# Designing a minibinder against a mycobacterial PE domain

The target, from a Mycobacterium PE domain-containing protein: MSFIFTTPQALDNAAKSVSGIHDLWLADSKTAITVVNAIVPPAADPVSNRMVGRIIEHMAQYQQISSQALEYLRGFSQGLAENAEAYRLAEAQNSTTFD

The starting design, a 76-residue minibinder: MYEKIKKFYKKRKNKVIKPLLKFLEEFIEELSSSSSSDSEEIKEDLKELGDTFIELDEADEKLLKDLQEIYKEISS

Backbone model:
Amino acid sequence: MSFIFTTPQALDNAAKSVSGIHDLWLADSKTAITVVNAIVPPAADPVSNRMVGRIIEHMAQYQQISSQALEYLRGFSQGLAENAEAYRLAEAQNSTTFD
Amino acid sequence: MYEKIKKFYKKRKNKVIKPLLKFLEEFIEELSSSSSSDSEEIKEDLKELGDTFIELDEADEKLLKDLQEIYKEISS
Repeated sequence: MSFIFTTPQALDNAAKSVSGIHDLWLADSKTAITVVNAIVPPAADPVSNRMVGRIIEHMAQYQQISSQALEYLRGFSQGLAENAEAYRLAEAQNSTTFD
Repeated sequence: MYEKIKKFYKKRKNKVIKPLLKFLEEFIEELSSSSSSDSEEIKEDLKELGDTFIELDEADEKLLKDLQEIYKEISS
């Protein structure tokens, strides 16, 4: 995967790549929620309850950290796409096209 | 329960975290071919993001170790 930041198409391609990674991670996070929600201890015993508690604690911490990273990825992808549009607008202005 | 959870987190490492870190490394290398000060700030942000992913992977491994220890208590 190679990025060239000098053309609108290259910026759009980078934005799509970042957006794809964001979507992959978000889908993974939703799968993790499904796994946690399917946790039913085989018996109602203290050890199984401790395991479930630790899993819930970990998931809460993970989601807090990952949500910040997901927000950054989304903003970064949007910024690349906005840069591509700015280049296209500048090119249109320079050409002074009537159409 | 533990095996299902272990399988999920090992899959996450291989299918999400490793490809993302590889992507970030390649992206930072591309920015490093530029000497602009704007690219330096972006590189620092992307490096911090990579550290965040590593922290998340370490938290996953710690969870697996903690669950293993709890399981060990019932087998002794």

The binder lays two helices along a long, mostly helical site. At one end are the target's Phe3, Phe5 and Phe76. The middle holds Trp25 and Tyr62 beside the polar Asp28 and His58, and the other end presents Met51 and Ile55 near Arg50 and Arg54.

Every structure and outcome here is a prediction, and none rests on a binding measurement. Each variant is built from and compared with the reference, the best design so far, and its changes carry forward only if it becomes the new reference.

1. Asp60Arg and Leu67Gln both alter the binder's second helix, where Asp60 hydrogen-bonds to target His58 and Leu67 rests against target Met51, Arg54 and Ile55. Computed binding goes down sharply, and no reliable bound structure emerges. Reversing the charge beside the histidine or putting an amide on a greasy patch could each be responsible.

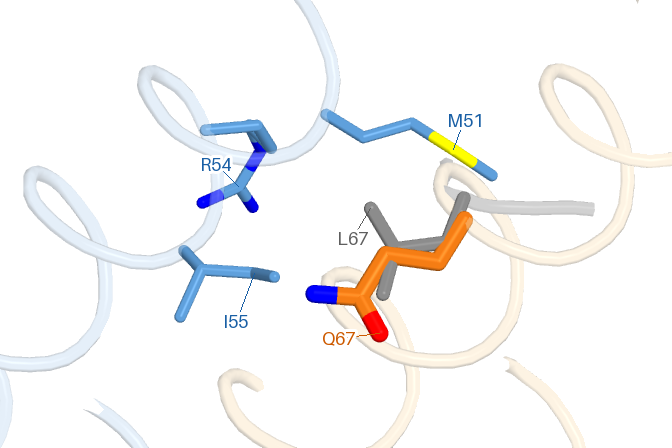
Leu67Gln near target Met51, Arg54 and Ile55, with the variant laid onto the earlier design's pose (old side chain gray, new one orange, target residues blue). In every panel, a dashed line is a polar contact in that particular model; only those that persist from model to model count as bonds in the text.

2. Ile5Leu changes a residue touching target Ile39 and Ile55, while Phe27Tyr adds a hydroxyl to a ring set among target Phe3, Phe5, Ala14 and Phe76. The pair is predicted to diminish binding and leaves the binder's placement uncertain. A hydroxyl may be awkward in such nonpolar surroundings, though the leucine could also contribute.

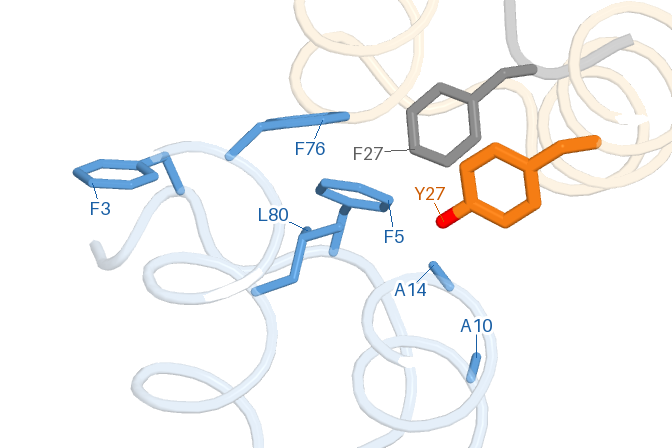
Phe27Tyr with target Phe3, Phe5, Ala10, Ala14, Phe76 and Leu80.

3. Phe8Lys replaces a ring lying on target Thr31, Ala32 and Val35, and Phe27Ile removes the one in the target's phenylalanine cluster. This variant is expected to be a much weaker binder, with no dependable pose. Lysine brings charge to a largely nonpolar surface, and isoleucine probably fills the cluster less well.

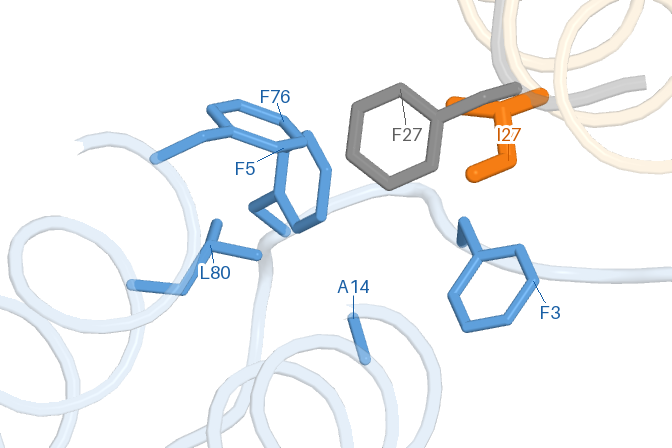
Phe27Ile with target Phe3, Phe5, Ala14, Phe76 and Leu80.

4. Val16Ile enlarges a first-helix residue touching target Trp25 and Asp28, and Asp38Glu lengthens one with no lasting target contact. Computed binding goes up, making this the reference. Ile16 keeps valine's partners and also reaches target Leu24, while Glu38 stays off the interface. The extra nonpolar contact is the likelier explanation, although the changes are not tested apart.

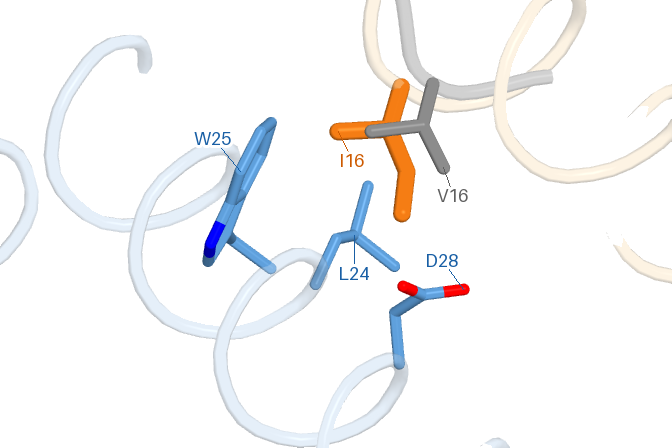
Val16Ile with target Leu24, Trp25 and Asp28.

5. The changes are Arg12Gln, Leu20Ile and Leu63Phe. Arg12 forms a salt bridge with target Asp28 and a hydrogen bond with Tyr62, Leu20 touches target Ile21, and Leu63 meets target Arg54, Ile55 and His58. The modelled interaction gets stronger, and all three enter the reference. Gln12 hydrogen-bonds to both of arginine's partners and touches target Trp25, Ile20 stays on Ile21, and Phe63 extends to target Val36. The salt bridge appears dispensable, but the gain cannot be assigned to any one change.

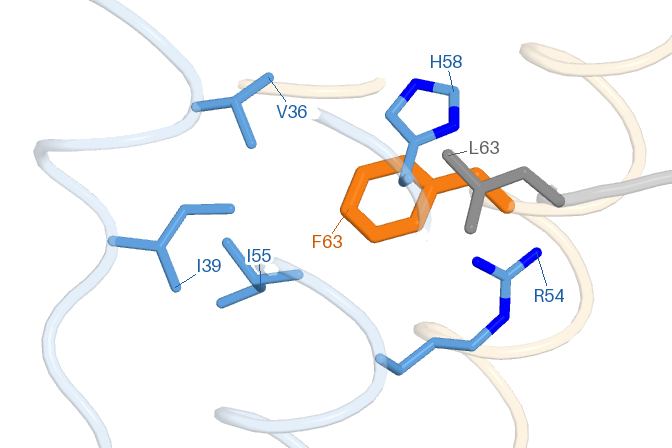
Leu63Phe with target Val36, Ile39, Arg54, Ile55 and His58.

6. Glu55Val shortens a side chain lying on target Ile65, and Leu67Tyr puts a ring where leucine touches target Met51. Together they are expected to hurt badly. Val55 only grazes Ile65, while Tyr67 meets target Met51 and Ile55. Farther away, binder Phe23 and Phe27 both lose target Phe3, so the bulky tyrosine or the loosened contact at position 55 may shift how the binder sits.

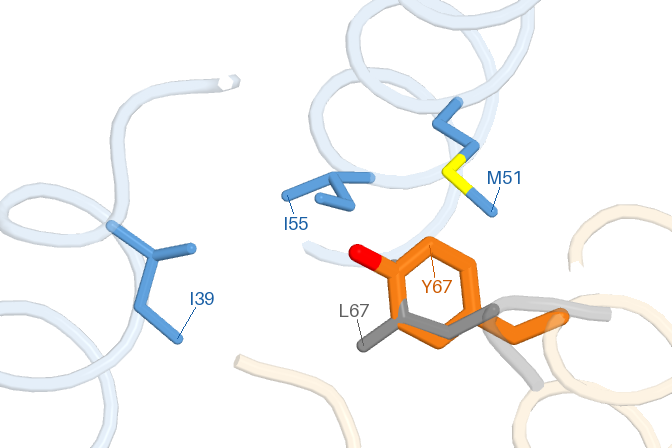
Leu67Tyr with target Ile39, Met51 and Ile55.

7. Phe27Leu comes with Phe53Gly. The first ring contacts target Phe3, Phe5 and Phe76, and the second target Trp25, Ala69 and Leu73. Computed binding goes down steeply, and the complex cannot be modelled with confidence. Both changes remove aromatic bulk, and glycine also tends to destabilize a helix.

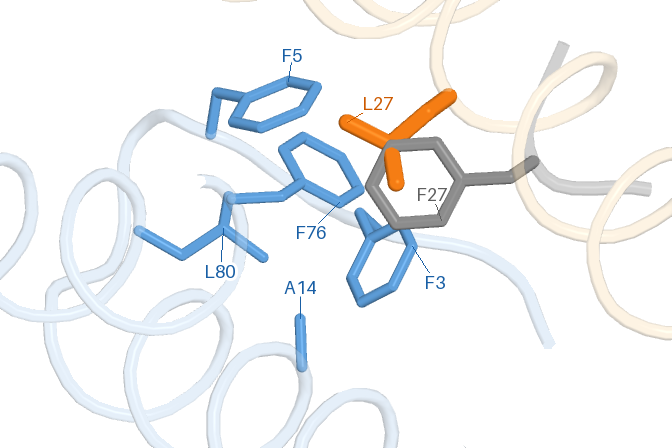
Phe27Leu with target Phe3, Phe5, Ala14, Phe76 and Leu80.

8. Ile16Trp puts a large ring at the position touching target Leu24, Trp25 and Asp28, and Glu48Asp shortens a residue that brushes target Tyr72. The result is expected to be a weaker binder. Trp16 keeps its neighbors and adds a hydrogen bond to Asp28, and Asp48 rests on Tyr72. However, binder Tyr9 loses its hydrogen bond to target His58, and Gln12 loses target Trp25. Tryptophan may be big enough to disturb the first helix's fit.

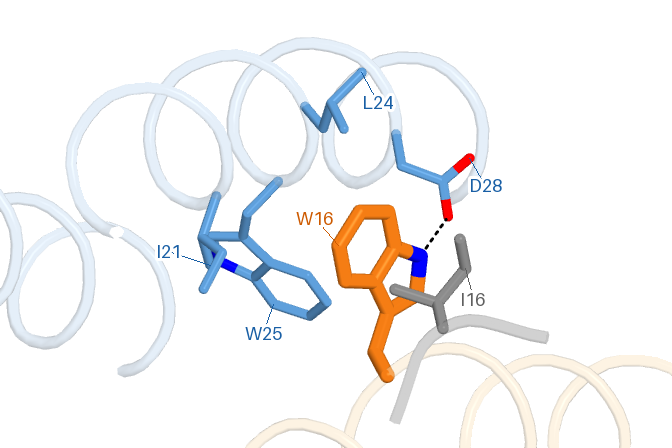
Ile16Trp with target Ile21, Leu24, Trp25 and Asp28.

9. This variant combines Phe23Lys, Leu56Asn and Tyr71Glu. Phe23 covers target Phe3, Ser17, Val18 and Ile21; Leu56 sits among target Trp25, Tyr62, Ile65 and Ser66; Tyr71 lies on target Met51. The set is predicted to diminish binding greatly. Lys23 retains only Ile21, Asn56 loses Ser66, and Glu71 hardly reaches Met51. The likely cost is lost hydrophobic packing, spread along the site.

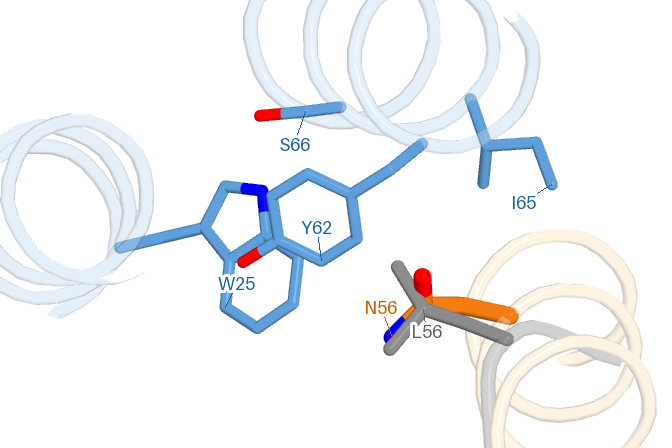
Leu56Asn with target Trp25, Tyr62, Ile65 and Ser66.

10. Ser34Tyr alters a binder loop residue with no stable target contact, and Glu48Lys reverses the charge at the edge of target Tyr72. This combination is predicted to boost binding and becomes the reference. Tyr34 lies against target Phe5 and hydrogen-bonds to its backbone, while Lys48 settles onto Tyr72. Either could explain the gain, and lysine's long chain and positive tip are a natural match for an aromatic ring.

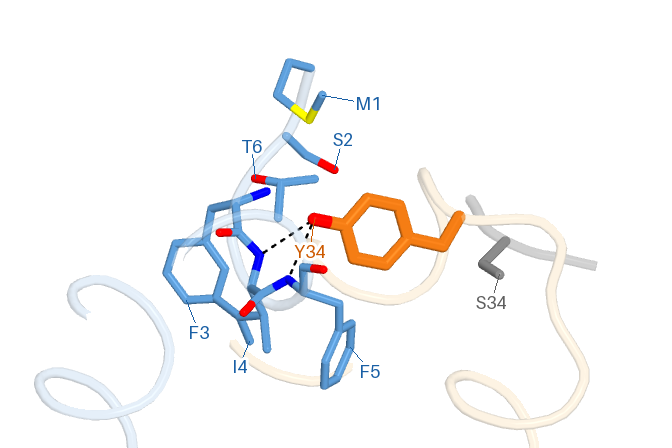
Ser34Tyr with the target's Met1, Ser2, Phe3, Ile4, Phe5 and Thr6.

11. Leu31Asn makes a residue on target Phe5 polar, and Asp66Glu lengthens one that leans on target Arg54 and forms a salt bridge with it. The modelled interaction gets much weaker. Asn31 still touches Phe5 and Glu66 keeps the bridge, but neither Glu66 nor binder Phe63 now packs against Arg54. Asparagine is probably a poor partner for the ring, and the longer acid may hold the arginine less snugly.

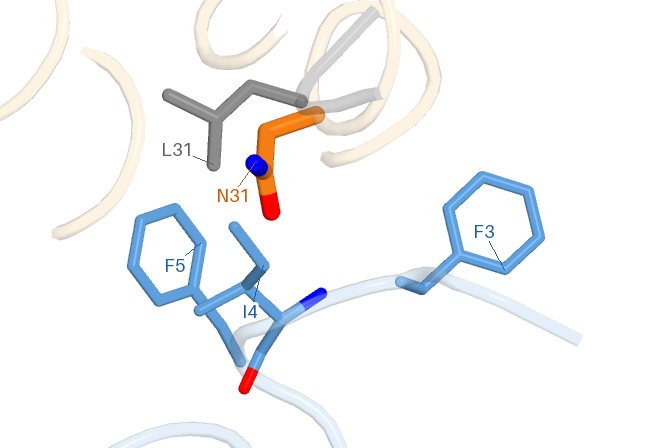
Leu31Asn with target Phe3, Ile4 and Phe5.

12. Phe8Leu and Tyr34Ile exchange rings for aliphatic side chains, the first on target Thr31, Ala32 and Val35, the second on target Phe5. Computed binding holds about level, so the reference stays. Leu8 keeps Ala32 and Val35, and Ile34 touches Phe5 without the backbone hydrogen bond. Neither ring seems essential when a nonpolar residue takes its place.

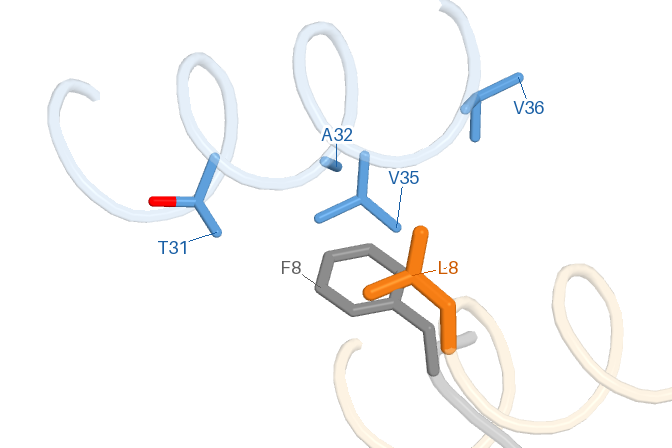
Phe8Leu with target Thr31, Ala32, Val35 and Val36.

13. Leu56Lys introduces a charge among target Trp25, Tyr62 and Ile65. Asp60Glu extends the acid that hydrogen-bonds to target His58 and touches Tyr62. These changes are expected to hurt severely, and no trustworthy pose is found. As with asparagine in variant 9, position 56 may resist a polar side chain, while glutamate may be too long for aspartate's hydrogen bond.

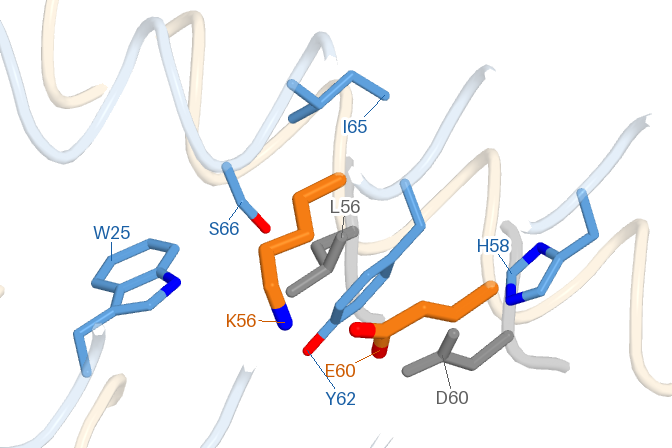
Leu56Lys and Asp60Glu with target Trp25, His58, Tyr62, Ile65 and Ser66.

14. Gln12His replaces the amide that hydrogen-bonds to target Asp28 and Tyr62, and Tyr34Asp replaces the ring on target Phe5. Computed binding goes down a long way. His12 keeps the bond to Asp28 but not to Tyr62, and Asp34 has no steady hold on the target. The broken link to Tyr62 may matter, since arginine and glutamine both make it, though the new negative charge in the loop is also a suspect.

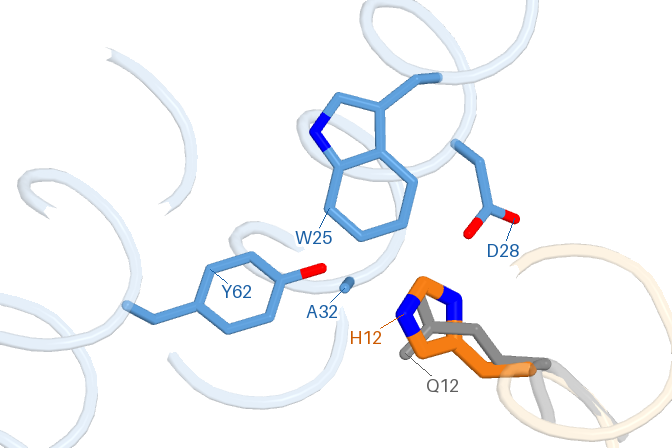
Gln12His with target Trp25, Asp28, Ala32 and Tyr62.

15. Ile20Val trims the residue on target Ile21, and Ser33Met enlarges one without a regular target partner. Predicted binding is essentially unchanged, and neither change is kept. Val20 still reaches Ile21 and Met33 stays off the interface. Position 20 appears to accept several aliphatic shapes.

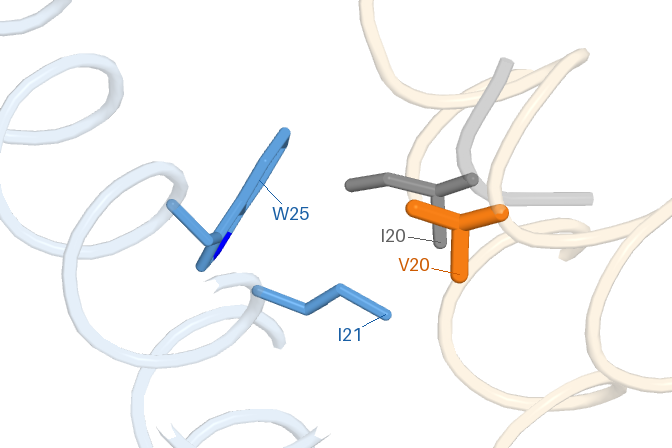
Ile20Val with target Ile21 and Trp25.

16. Tyr34Ser restores the original loop residue in place of the ring bonded to target Phe5, and Leu49Ile reshapes a side chain touching target Ala69, Tyr72 and Leu73. This variant is expected to be a stronger binder and takes over as the reference. Ser34 makes no lasting contact, while Ile49 trades Ala69 for target Phe76, which binder Asp45 now also touches. Closer packing around Phe76 is a plausible cause. Tyr34's contacts appear unnecessary, which hints that variant 14 suffers from more than their loss.

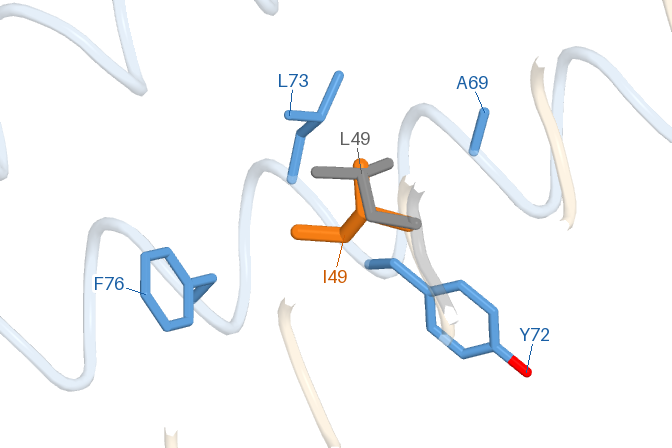
Leu49Ile with target Ala69, Tyr72, Leu73 and Phe76.

17. Leu46Lys puts a charge where leucine rests on target Phe76, and Glu73Asp shortens the acid paired with target Arg50. The modelled interaction gets far weaker. Asp73 preserves the salt bridge, but Lys46 falls away from the target, and binder Phe63 and Ile74 lose target Val36 and Pro42, respectively. The lost cover on Phe76 seems the likelier cause, though the shorter acid may contribute.

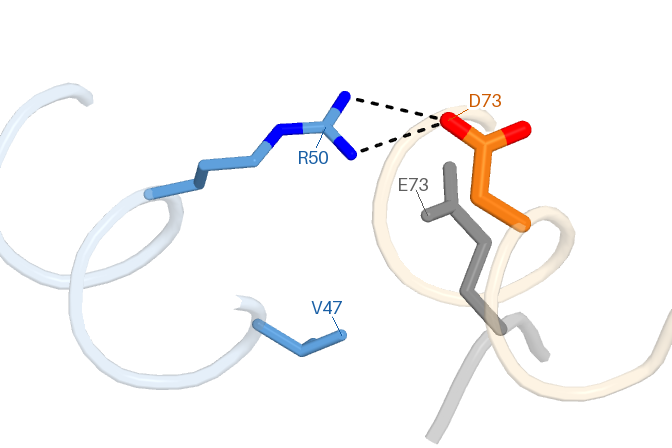
Glu73Asp with target Val47 and Arg50.

The best design overall is variant 16: MYEKIKKFYKKQKNKIIKPILKFLEEFIEELSSSSSSESEEIKEDLKKIGDTFIELDEADEKFLKDLQEIYKEISS

It carries Arg12Gln, Val16Ile, Leu20Ile, Asp38Glu, Glu48Lys, Leu49Ile and Leu63Phe. It is predicted to bind much more strongly than the starting design, and its interface is modelled with confidence.

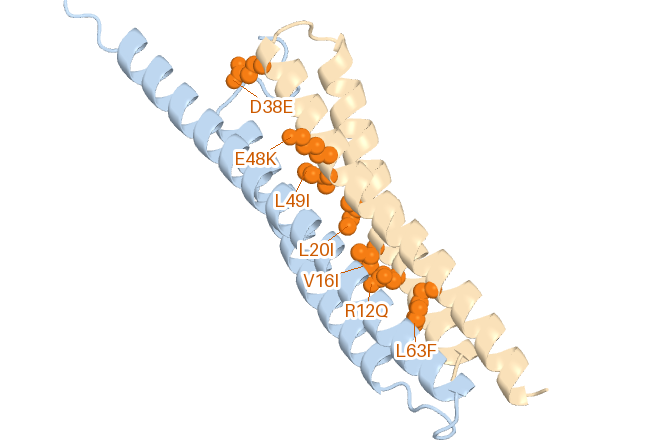
The whole final complex, with the target pale blue, the binder pale orange and side chains that differ from the start as orange spheres.

So what does this target want? Because changes come in groups, the lessons for single positions are inferences. The predictions favor continuous nonpolar cover along both binder helices. Around the target's phenylalanines, that means Phe27, Leu31, Leu46 and Ile49, with Phe23 alongside. Near target Trp25, it means a medium-sized Ile16, Phe53 and Leu56. Toward target Ile55 and Met51, it means Phe63, Leu67 and Tyr71. Binder positions 8 and 20 seem to allow some choice of nonpolar side chain, and loop position 34 can stay small.

The predictions also favor polar residues of the right reach: Gln12 linking target Asp28 and Tyr62, Asp60 at target His58, Asp66 and Glu73 facing target Arg54 and Arg50, and Lys48 on target Tyr72. They argue against charges or amides at the hydrophobic positions, replacing Phe27, large rings at binder positions 16 and 67, and altering the length of the acids at 60, 66 and 73.